# A nanobody against NDUFAF3

A tyrosine sits on a strand of the target, next to a short loop carrying an aspartate and across from an arginine on a helix. The target is NADH dehydrogenase [ubiquinone] 1 alpha subcomplex assembly factor 3 (NDUFAF3) from Alphaproteobacteria, and the binder is a nanobody. Every structure and binding effect described here comes from prediction, not measurement.

Target: MSEEAARPRKVVTAYGDGGFRIAGDRVEGSVIVFPEFFLPWPVAIKSQIRPDSFAEVIEHANKVDILLLGCGKEPPLVSEEIRNALRPHGVIIDAMDTGAACRTFNILLAEGRAVAAALIAI

Starting nanobody: EVQLVESGGGTVQPGGSLRLSCEVSGTGIYIEVSGWDRQAPGKQRELVATISRDGKTDYADSVKGRFAISRDKDKNTVYLEMNNLKPEDTAVYYCDVEYTYRGSDINYLSWGQGTQVTVSS

Co-folded model of the target and the binder:
Amino acid sequence: MSEEAARPRKVVTAYGDGGFRIAGDRVEGSVIVFPEFFLPWPVAIKSQIRPDSFAEVIEHANKVDILLLGCGKEPPLVSEEIRNALRPHGVIIDAMDTGAACRTFNILLAEGRAVAAALIAI
Amino acid sequence: EVQLVESGGGTVQPGGSLRLSCEVSGTGIYIEVSGWDRQAPGKQRELVATISRDGKTDYADSVKGRFAISRDKDKNTVYLEMNNLKPEDTAVYYCDVEYTYRGSDINYLSWGQGTQVTVSS
Repeated sequence: MSEEAARPRKVVTAYGDGGFRIAGDRVEGSVIVFPEFFLPWPVAIKSQIRPDSFAEVIEHANKVDILLLGCGKEPPLVSEEIRNALRPHGVIIDAMDTGAACRTFNILLAEGRAVAAALIAI
Repeated sequence: EVQLVESGGGTVQPGGSLRLSCEVSGTGIYIEVSGWDRQAPGKQRELVATISRDGKTDYADSVKGRFAISRDKDKNTVYLEMNNLKPEDTAVYYCDVEYTYRGSDINYLSWGQGTQVTVSS
């Protein structure tokens, strides 16, 4: 029997009004979502992002191949400094607007992919 | 809250065409983004096409020039025209939508149950 069938999945079913709905729970502010848990993320706008903003992703890097970055209202660009901070840990970052990140996260989650999403609230 | 009903799947020969439909039921909703993803046996689920409320489209490289996504501007229905179908297009196709309620800034995400497309001789 697959243990994956018994694990809670952190599906994002809504975003907006400064937060998200994840696995039935309303979450205020920005969040980092993993397949089995989520954490608050103290990043309100993309310009605040530094390499250490992804420390929790790096801590769980053995479970993350792809990190989706939901950039809020800012353009979806990621510096080489950020990519280089993640690459040694085997994490590929892909930036997009927050809504696209939520949609893509849910698709990859349904595939059972090793995906996380760092989502700026809008 | 919202129901998505996919239809239009079936079996077709290589080179053939199919049109998928996704009817979104719900009172007082606006479809902000809609799209199709697919999952073939033994393959990862793949985003196929999206269309935003303003008509902007995006496609996976594997289907560009062969598939066209569109929406009925007066209905909550999204379509996927699939032309020049190949065996590699065999998959369950899922409709997905992002929608809002009138007067709300919250975007909701929902998916359908899927429709089978089989391309074989």

Residues are numbered sequentially along each chain, without an antibody numbering scheme. Each mutant is compared with its parent, the best design up to that point.

## CDR3 along the target's strand

The binder's N107 pairs its backbone with target Y15, also hydrogen-bonding to and resting against that residue, while binder Y108 lies on target A14. Does N107S/Y108S leave affinity intact? No, predicted affinity drops sharply. The model cannot place this mutant with confidence. Two small serines may offer the strand too little support, though their effects cannot be separated.

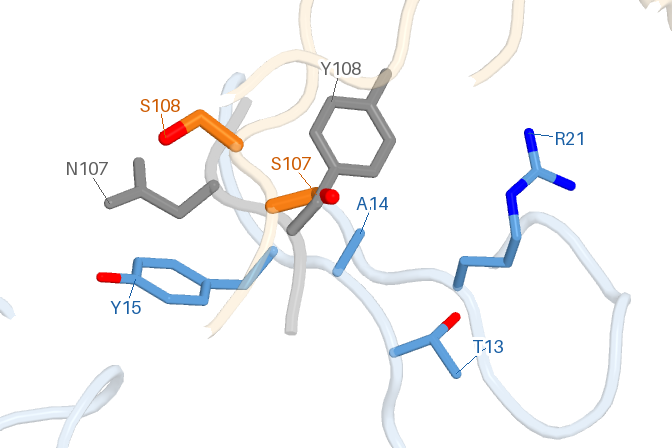
N107S/Y108S near target T13, A14, Y15 and R21, with old side chains in gray, new ones in orange and target residues in blue. The close-ups each come from a single predicted structure, whose polar contacts are dashed; a bond that most other predictions lack is treated as absent in the text.

Binder E98, also in CDR3, hydrogen-bonds to target Y15, forms a salt bridge with target R103 and packs against both. What is E98D likely to do to binding? Likely nothing much, and the parent stays. Aspartate keeps the same contacts, suggesting that the shorter acid reaches well enough.

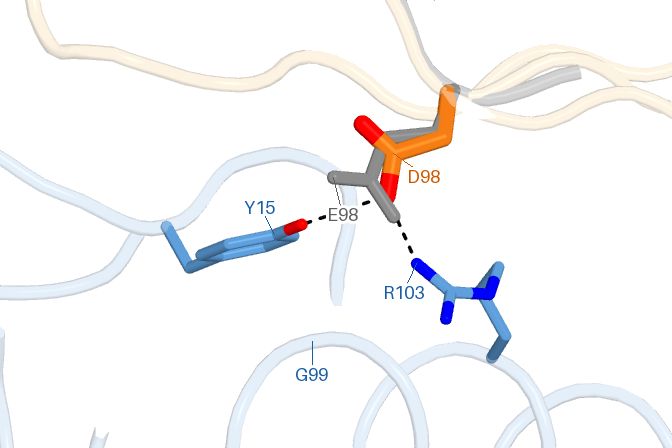
E98D beside target Y15, G99 and R103.

Return to binder Y108, resting on target A14. Does Y108D alone make a better or a worse binder? A far worse one, by prediction. No reliable pose emerges. Aspartate gives up the ring and is a poor strand former, so it may unsettle the backbone pairing on either side.

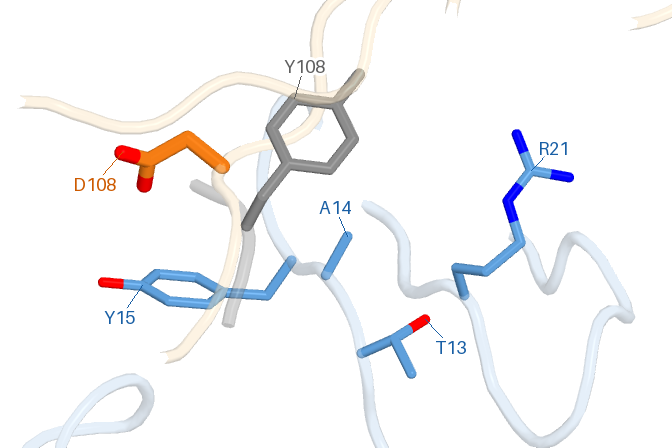
Y108D near target T13, A14, Y15 and R21.

## The aspartate loop and its surroundings

Binder V33, in CDR1, touches target R103, and binder I106, in CDR3, touches target D17. Does V33W/I106W leave affinity unchanged? No, predicted affinity actually increases, and this mutant becomes the parent. W33 still meets R103, while W106 spreads over target A14 through D17, G19, F20, R21 and R26. Binder D105 also gains a backbone hydrogen bond with D17. The broad indole ring at 106 plausibly fills a surface that isoleucine could not, but neither tryptophan is added alone.

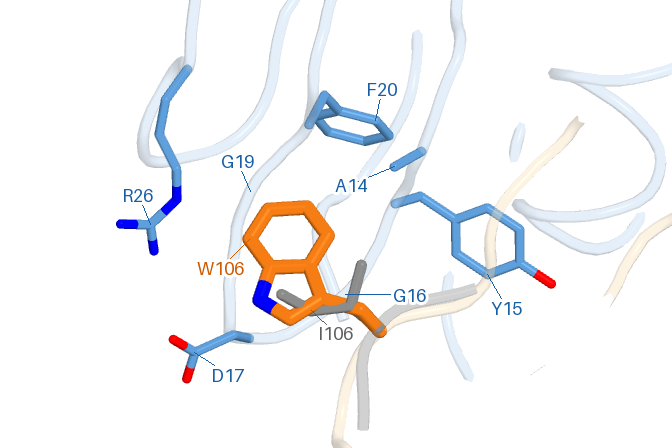
I106W among target A14, Y15, G16, D17, G19, F20 and R26.

That backbone bond puts binder D105 close to the like charge of target D17, while binder E98 still links target Y15 and R103. What is E98D/D105N likely to do to binding? Likely enhance it, and both mutations carry forward. D98 retains the glutamate's contacts, and N105 keeps the backbone bond without the negative charge. Since E98D made little difference in the earlier parent, relief of repulsion is the likelier explanation.

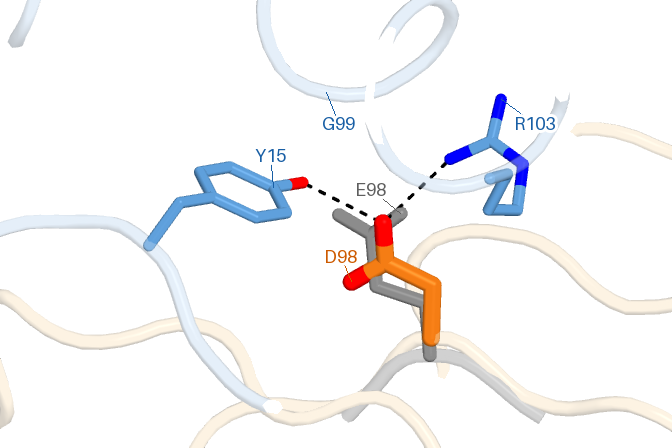
E98D with target Y15, G99 and R103.

Binder W106 now covers the patch around the loop, with N107 bonded to target Y15 beside it. Is W106D/N107K a better or a worse binder? The prediction is much worse. D106 forms a salt bridge with target R26, but loses the broad packing and sits near the negative D17. K107 keeps the backbone pairing without the additional hydrogen bond to Y15, and binder N105 loses its bond to D17. One new salt bridge apparently cannot repay these losses.

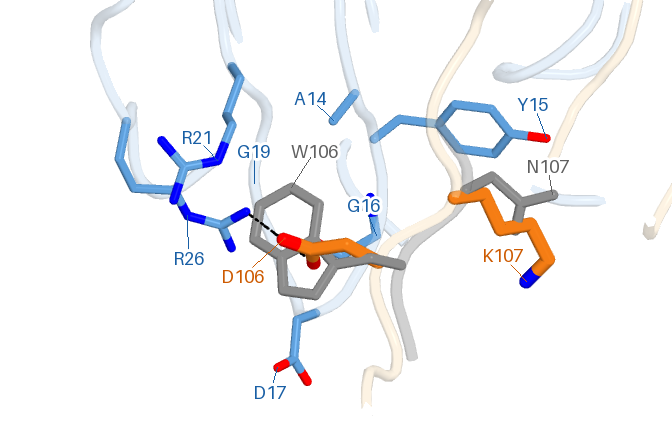
W106D/N107K near target A14, Y15, G16, D17, G19, R21 and R26.

## Between strand and helix

Binder N105 pairs with target D17. Further along CDR3, L109 pairs its backbone with target T13 and nestles among V12, T13, C102 and R103. Does affinity survive N105T/L109A? No, the computed loss is large. The complex has no dependable pose. Alanine probably leaves the leucine's space unfilled, although threonine may contribute too.

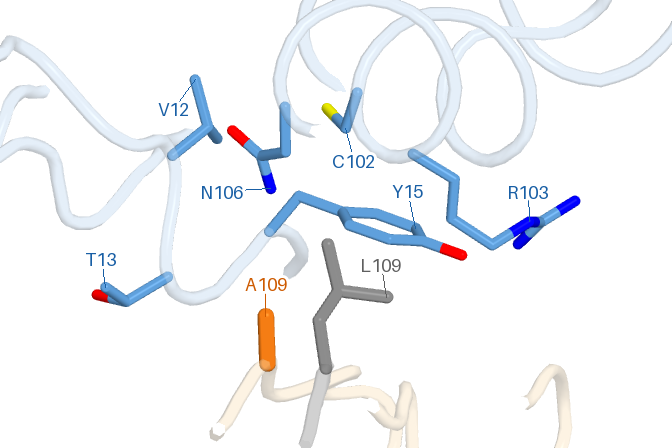
L109A amid target V12, T13, Y15, C102, R103 and N106.

What, then, is L109S alone likely to do, replacing the leucine that spans target strand and helix? Likely diminish binding greatly. Again the model finds no convincing placement. Serine could in principle make the same backbone bond, so the leucine's nonpolar bulk seems to matter.

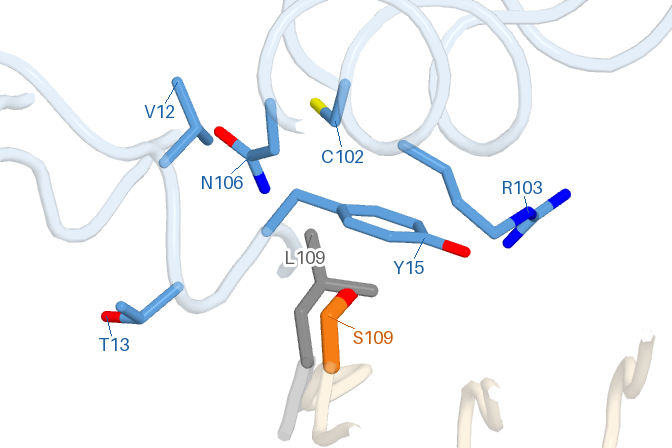
L109S amid target V12, T13, Y15, C102, R103 and N106.

In CDR1, binder W33 leans on target R103. Would W33K make the binder better or worse? Worse, in the model. Lysine only grazes target A100, and R103 exchanges its salt bridge with binder D98 for one with binder D96. An aromatic face probably suits the arginine better than another positive charge does.

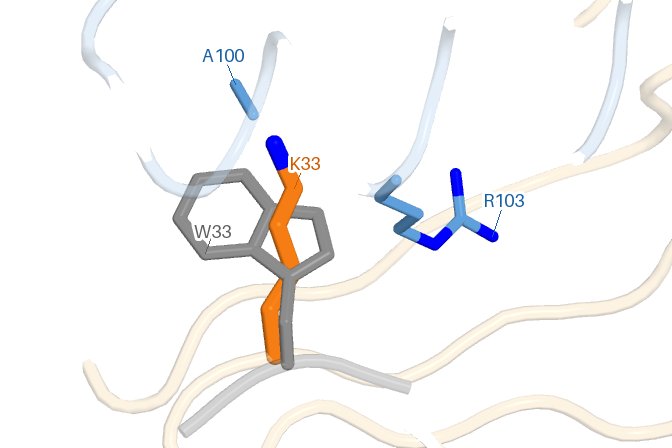
W33K near target A100 and R103.

## Around the target's tyrosine

Binder N107 holds target Y15, and binder Y108 covers target A14. Is affinity intact after N107E/Y108W? No, it is predicted to fall. E107 keeps the hydrogen bonds to Y15, and W108 reaches target R21 as well as A14. However, binder D98 stops packing on Y15, and binder L109 shifts from target V12 toward A14 and Y15. The contacts do not clearly explain the decline.

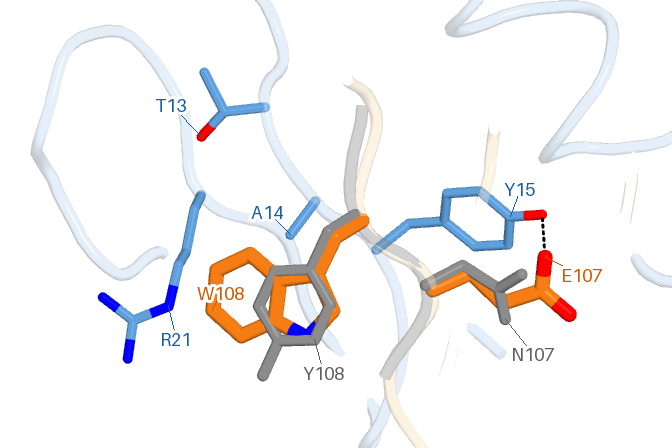
N107E/Y108W beside target T13, A14, Y15 and R21.

Binder D98 and N107 both hydrogen-bond to target Y15, and D98 also pairs with target R103. How is binding likely to respond to D98R/N107L? It likely weakens a great deal. R98 still bonds to Y15 but takes target D97 as its salt-bridge partner, while R103 pairs with the binder's framework D37. L107 retains backbone pairing and packing but lacks the extra hydrogen bond. That loss and a positive charge near R103 may both be costly.

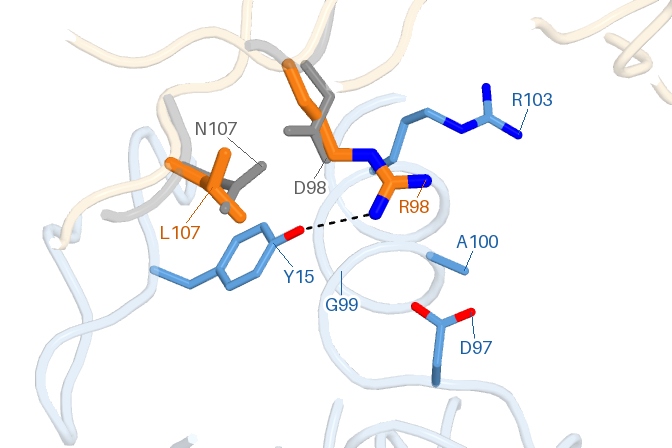
D98R/N107L among target Y15, D97, G99, A100 and R103.

Binder Y108 still lies against target A14. Does Y108V give a better or a worse binder? A better one, by prediction, and it becomes the parent. Valine only brushes target T13, A14 and R21, while binder L109 gains contact with target Y15 and leaves V12. Direct contact hardly explains the gain. Valine's branched side chain favors an extended backbone, which may steady the pairing of its neighbors.

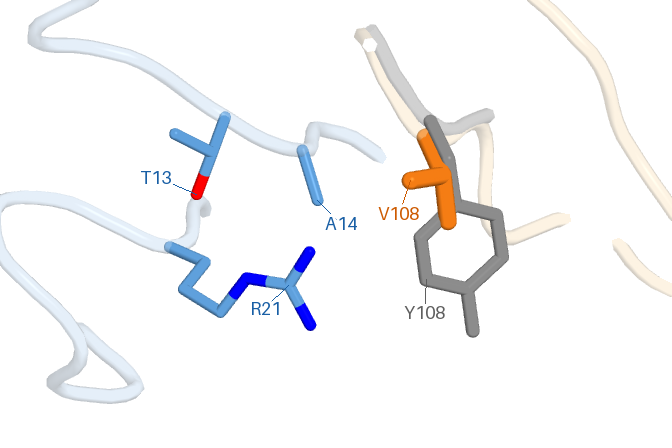
Y108V near target T13, A14 and R21.

## The base of CDR3 and its neighbors

Binder V108 skims the target's strand, and binder S110 makes only faint contact with target K10. Does V108M/S110Q preserve affinity? No, modelled affinity drops. M108 packs on target A14, and Q110 finds no stable partner. Losing valine's strand preference could be responsible, but the glutamine cannot be excluded.

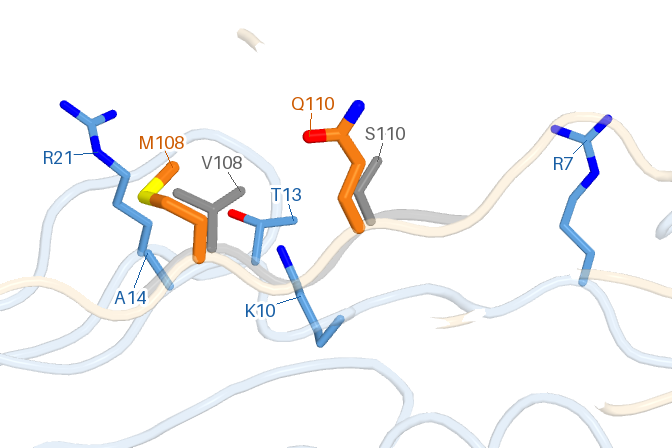
V108M/S110Q near target R7, K10, T13, A14 and R21.

Binder L109 now sits against target T13, Y15, C102 and R103. What is L109D likely to do to binding? Likely diminish it. Aspartate keeps the backbone bond to T13 but turns to a salt bridge with target K10, abandoning the leucine's packing. The charge pair may explain why the penalty is milder than serine's in the earlier parent.

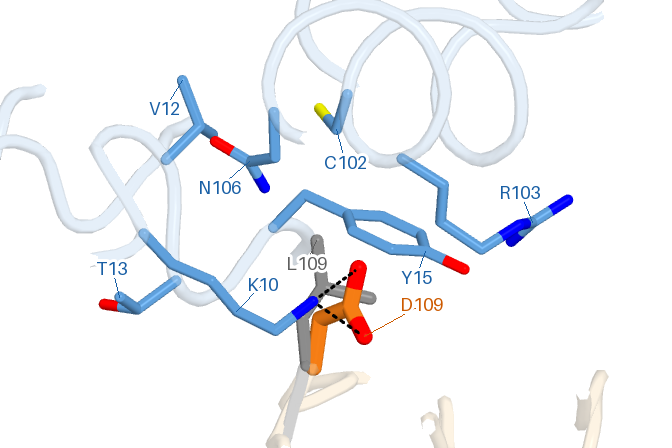
L109D among target K10, V12, T13, Y15, C102, R103 and N106.

Take that same wedged leucine together with binder S110, at the fringe of target K10. Is L109R/S110T better or worse? Its predicted binding is far worse. R109 keeps the backbone bond and touches target T13 and R103, but no longer Y15 or C102, while T110 has no lasting contact. Arginine probably fits poorly in a place suited to leucine and bordered by another arginine, though threonine's share is unknown.

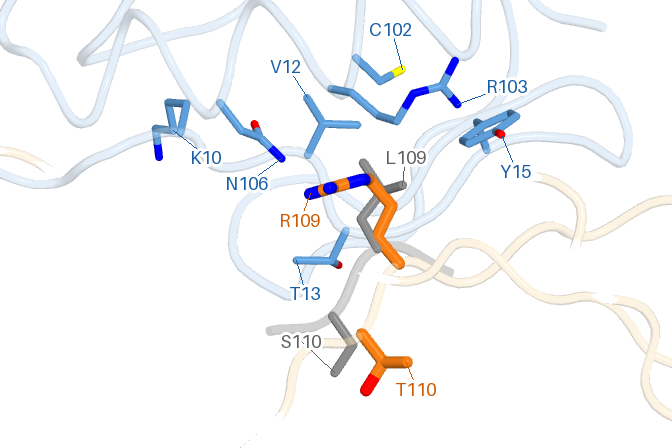
L109R/S110T near target K10, V12, T13, Y15, C102, R103 and N106.

Binder D98 links target Y15 and R103, and binder N107 also bonds to Y15. Does D98E/N107L leave affinity intact? No, computed affinity falls. E98 keeps its hydrogen bond and salt bridge but no longer packs on R103, and L107 loses the extra hydrogen bond to Y15. The two acids were comparable earlier, so suspicion falls mainly on the leucine.

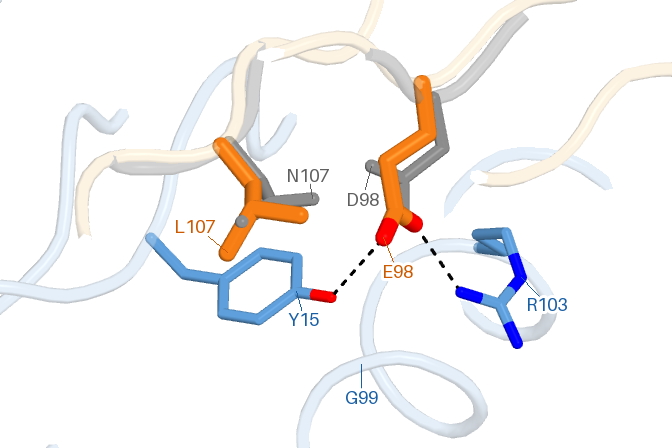
D98E/N107L beside target Y15, G99 and R103.

With binder N107 on target Y15 and binder S110 just reaching target K10, what should we expect of N107L/S110G? Likely a steep loss of binding. Leucine again keeps the backbone pairing without the extra bond, G110 makes no consistent contact, and binder W106 slips off target D17. Glycine's flexibility may compound the missing hydrogen bond.

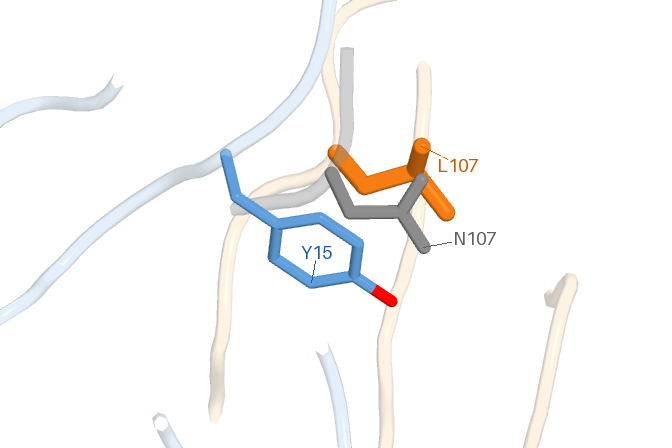
N107L beside target Y15.

## What this target wants

The best design is the Y108V mutant, carrying V33W/E98D/D105N/I106W/Y108V relative to the start. It is predicted to bind far better than the starting nanobody, with a confidently modelled interface.

Final nanobody: EVQLVESGGGTVQPGGSLRLSCEVSGTGIYIEWSGWDRQAPGKQRELVATISRDGKTDYADSVKGRFAISRDKDKNTVYLEMNNLKPEDTAVYYCDVDYTYRGSNWNVLSWGQGTQVTVSS

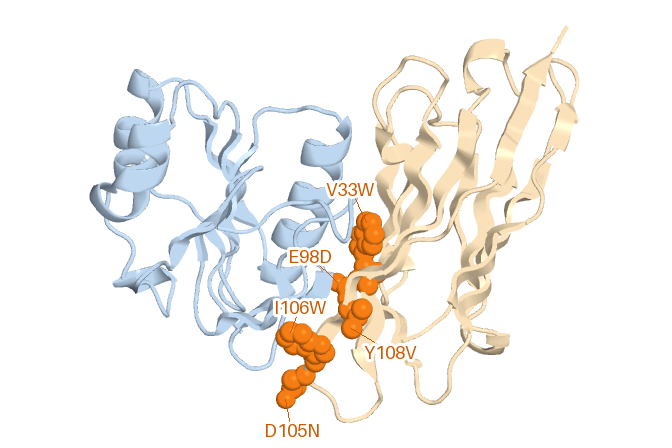
The whole final complex, with the target in pale blue, the binder in pale orange and side chains that differ from the start as orange spheres.

The predictions favor a CDR3 that runs along the target's strand and loop, with binder positions 105, 107 and 109 pairing their backbones with target D17, Y15 and T13. The clearest side-chain preference is leucine at 109, between strand and helix. At 108, valine does best despite making little contact.

The modelled interface also favors tryptophan at binder 106 over the loop, neutral asparagine at 105 beside target D17, and asparagine at 107 for target Y15, although these positions change only alongside others. Target R103 appears to want an acid at binder 98 and an aromatic face at 33. Around this core, binder Q44, R45 and L47 rest on the target's helix, while binder D96 and W111 meet target K10.

The predictions argue against small or charged residues at binder 109, aspartate at 108 and lysine at 33. More tentatively, they discourage acids near target D17, arginine at binder 98, leucine at 107 and replacing S110. A new salt bridge is not expected to help when it costs the packing that was already there.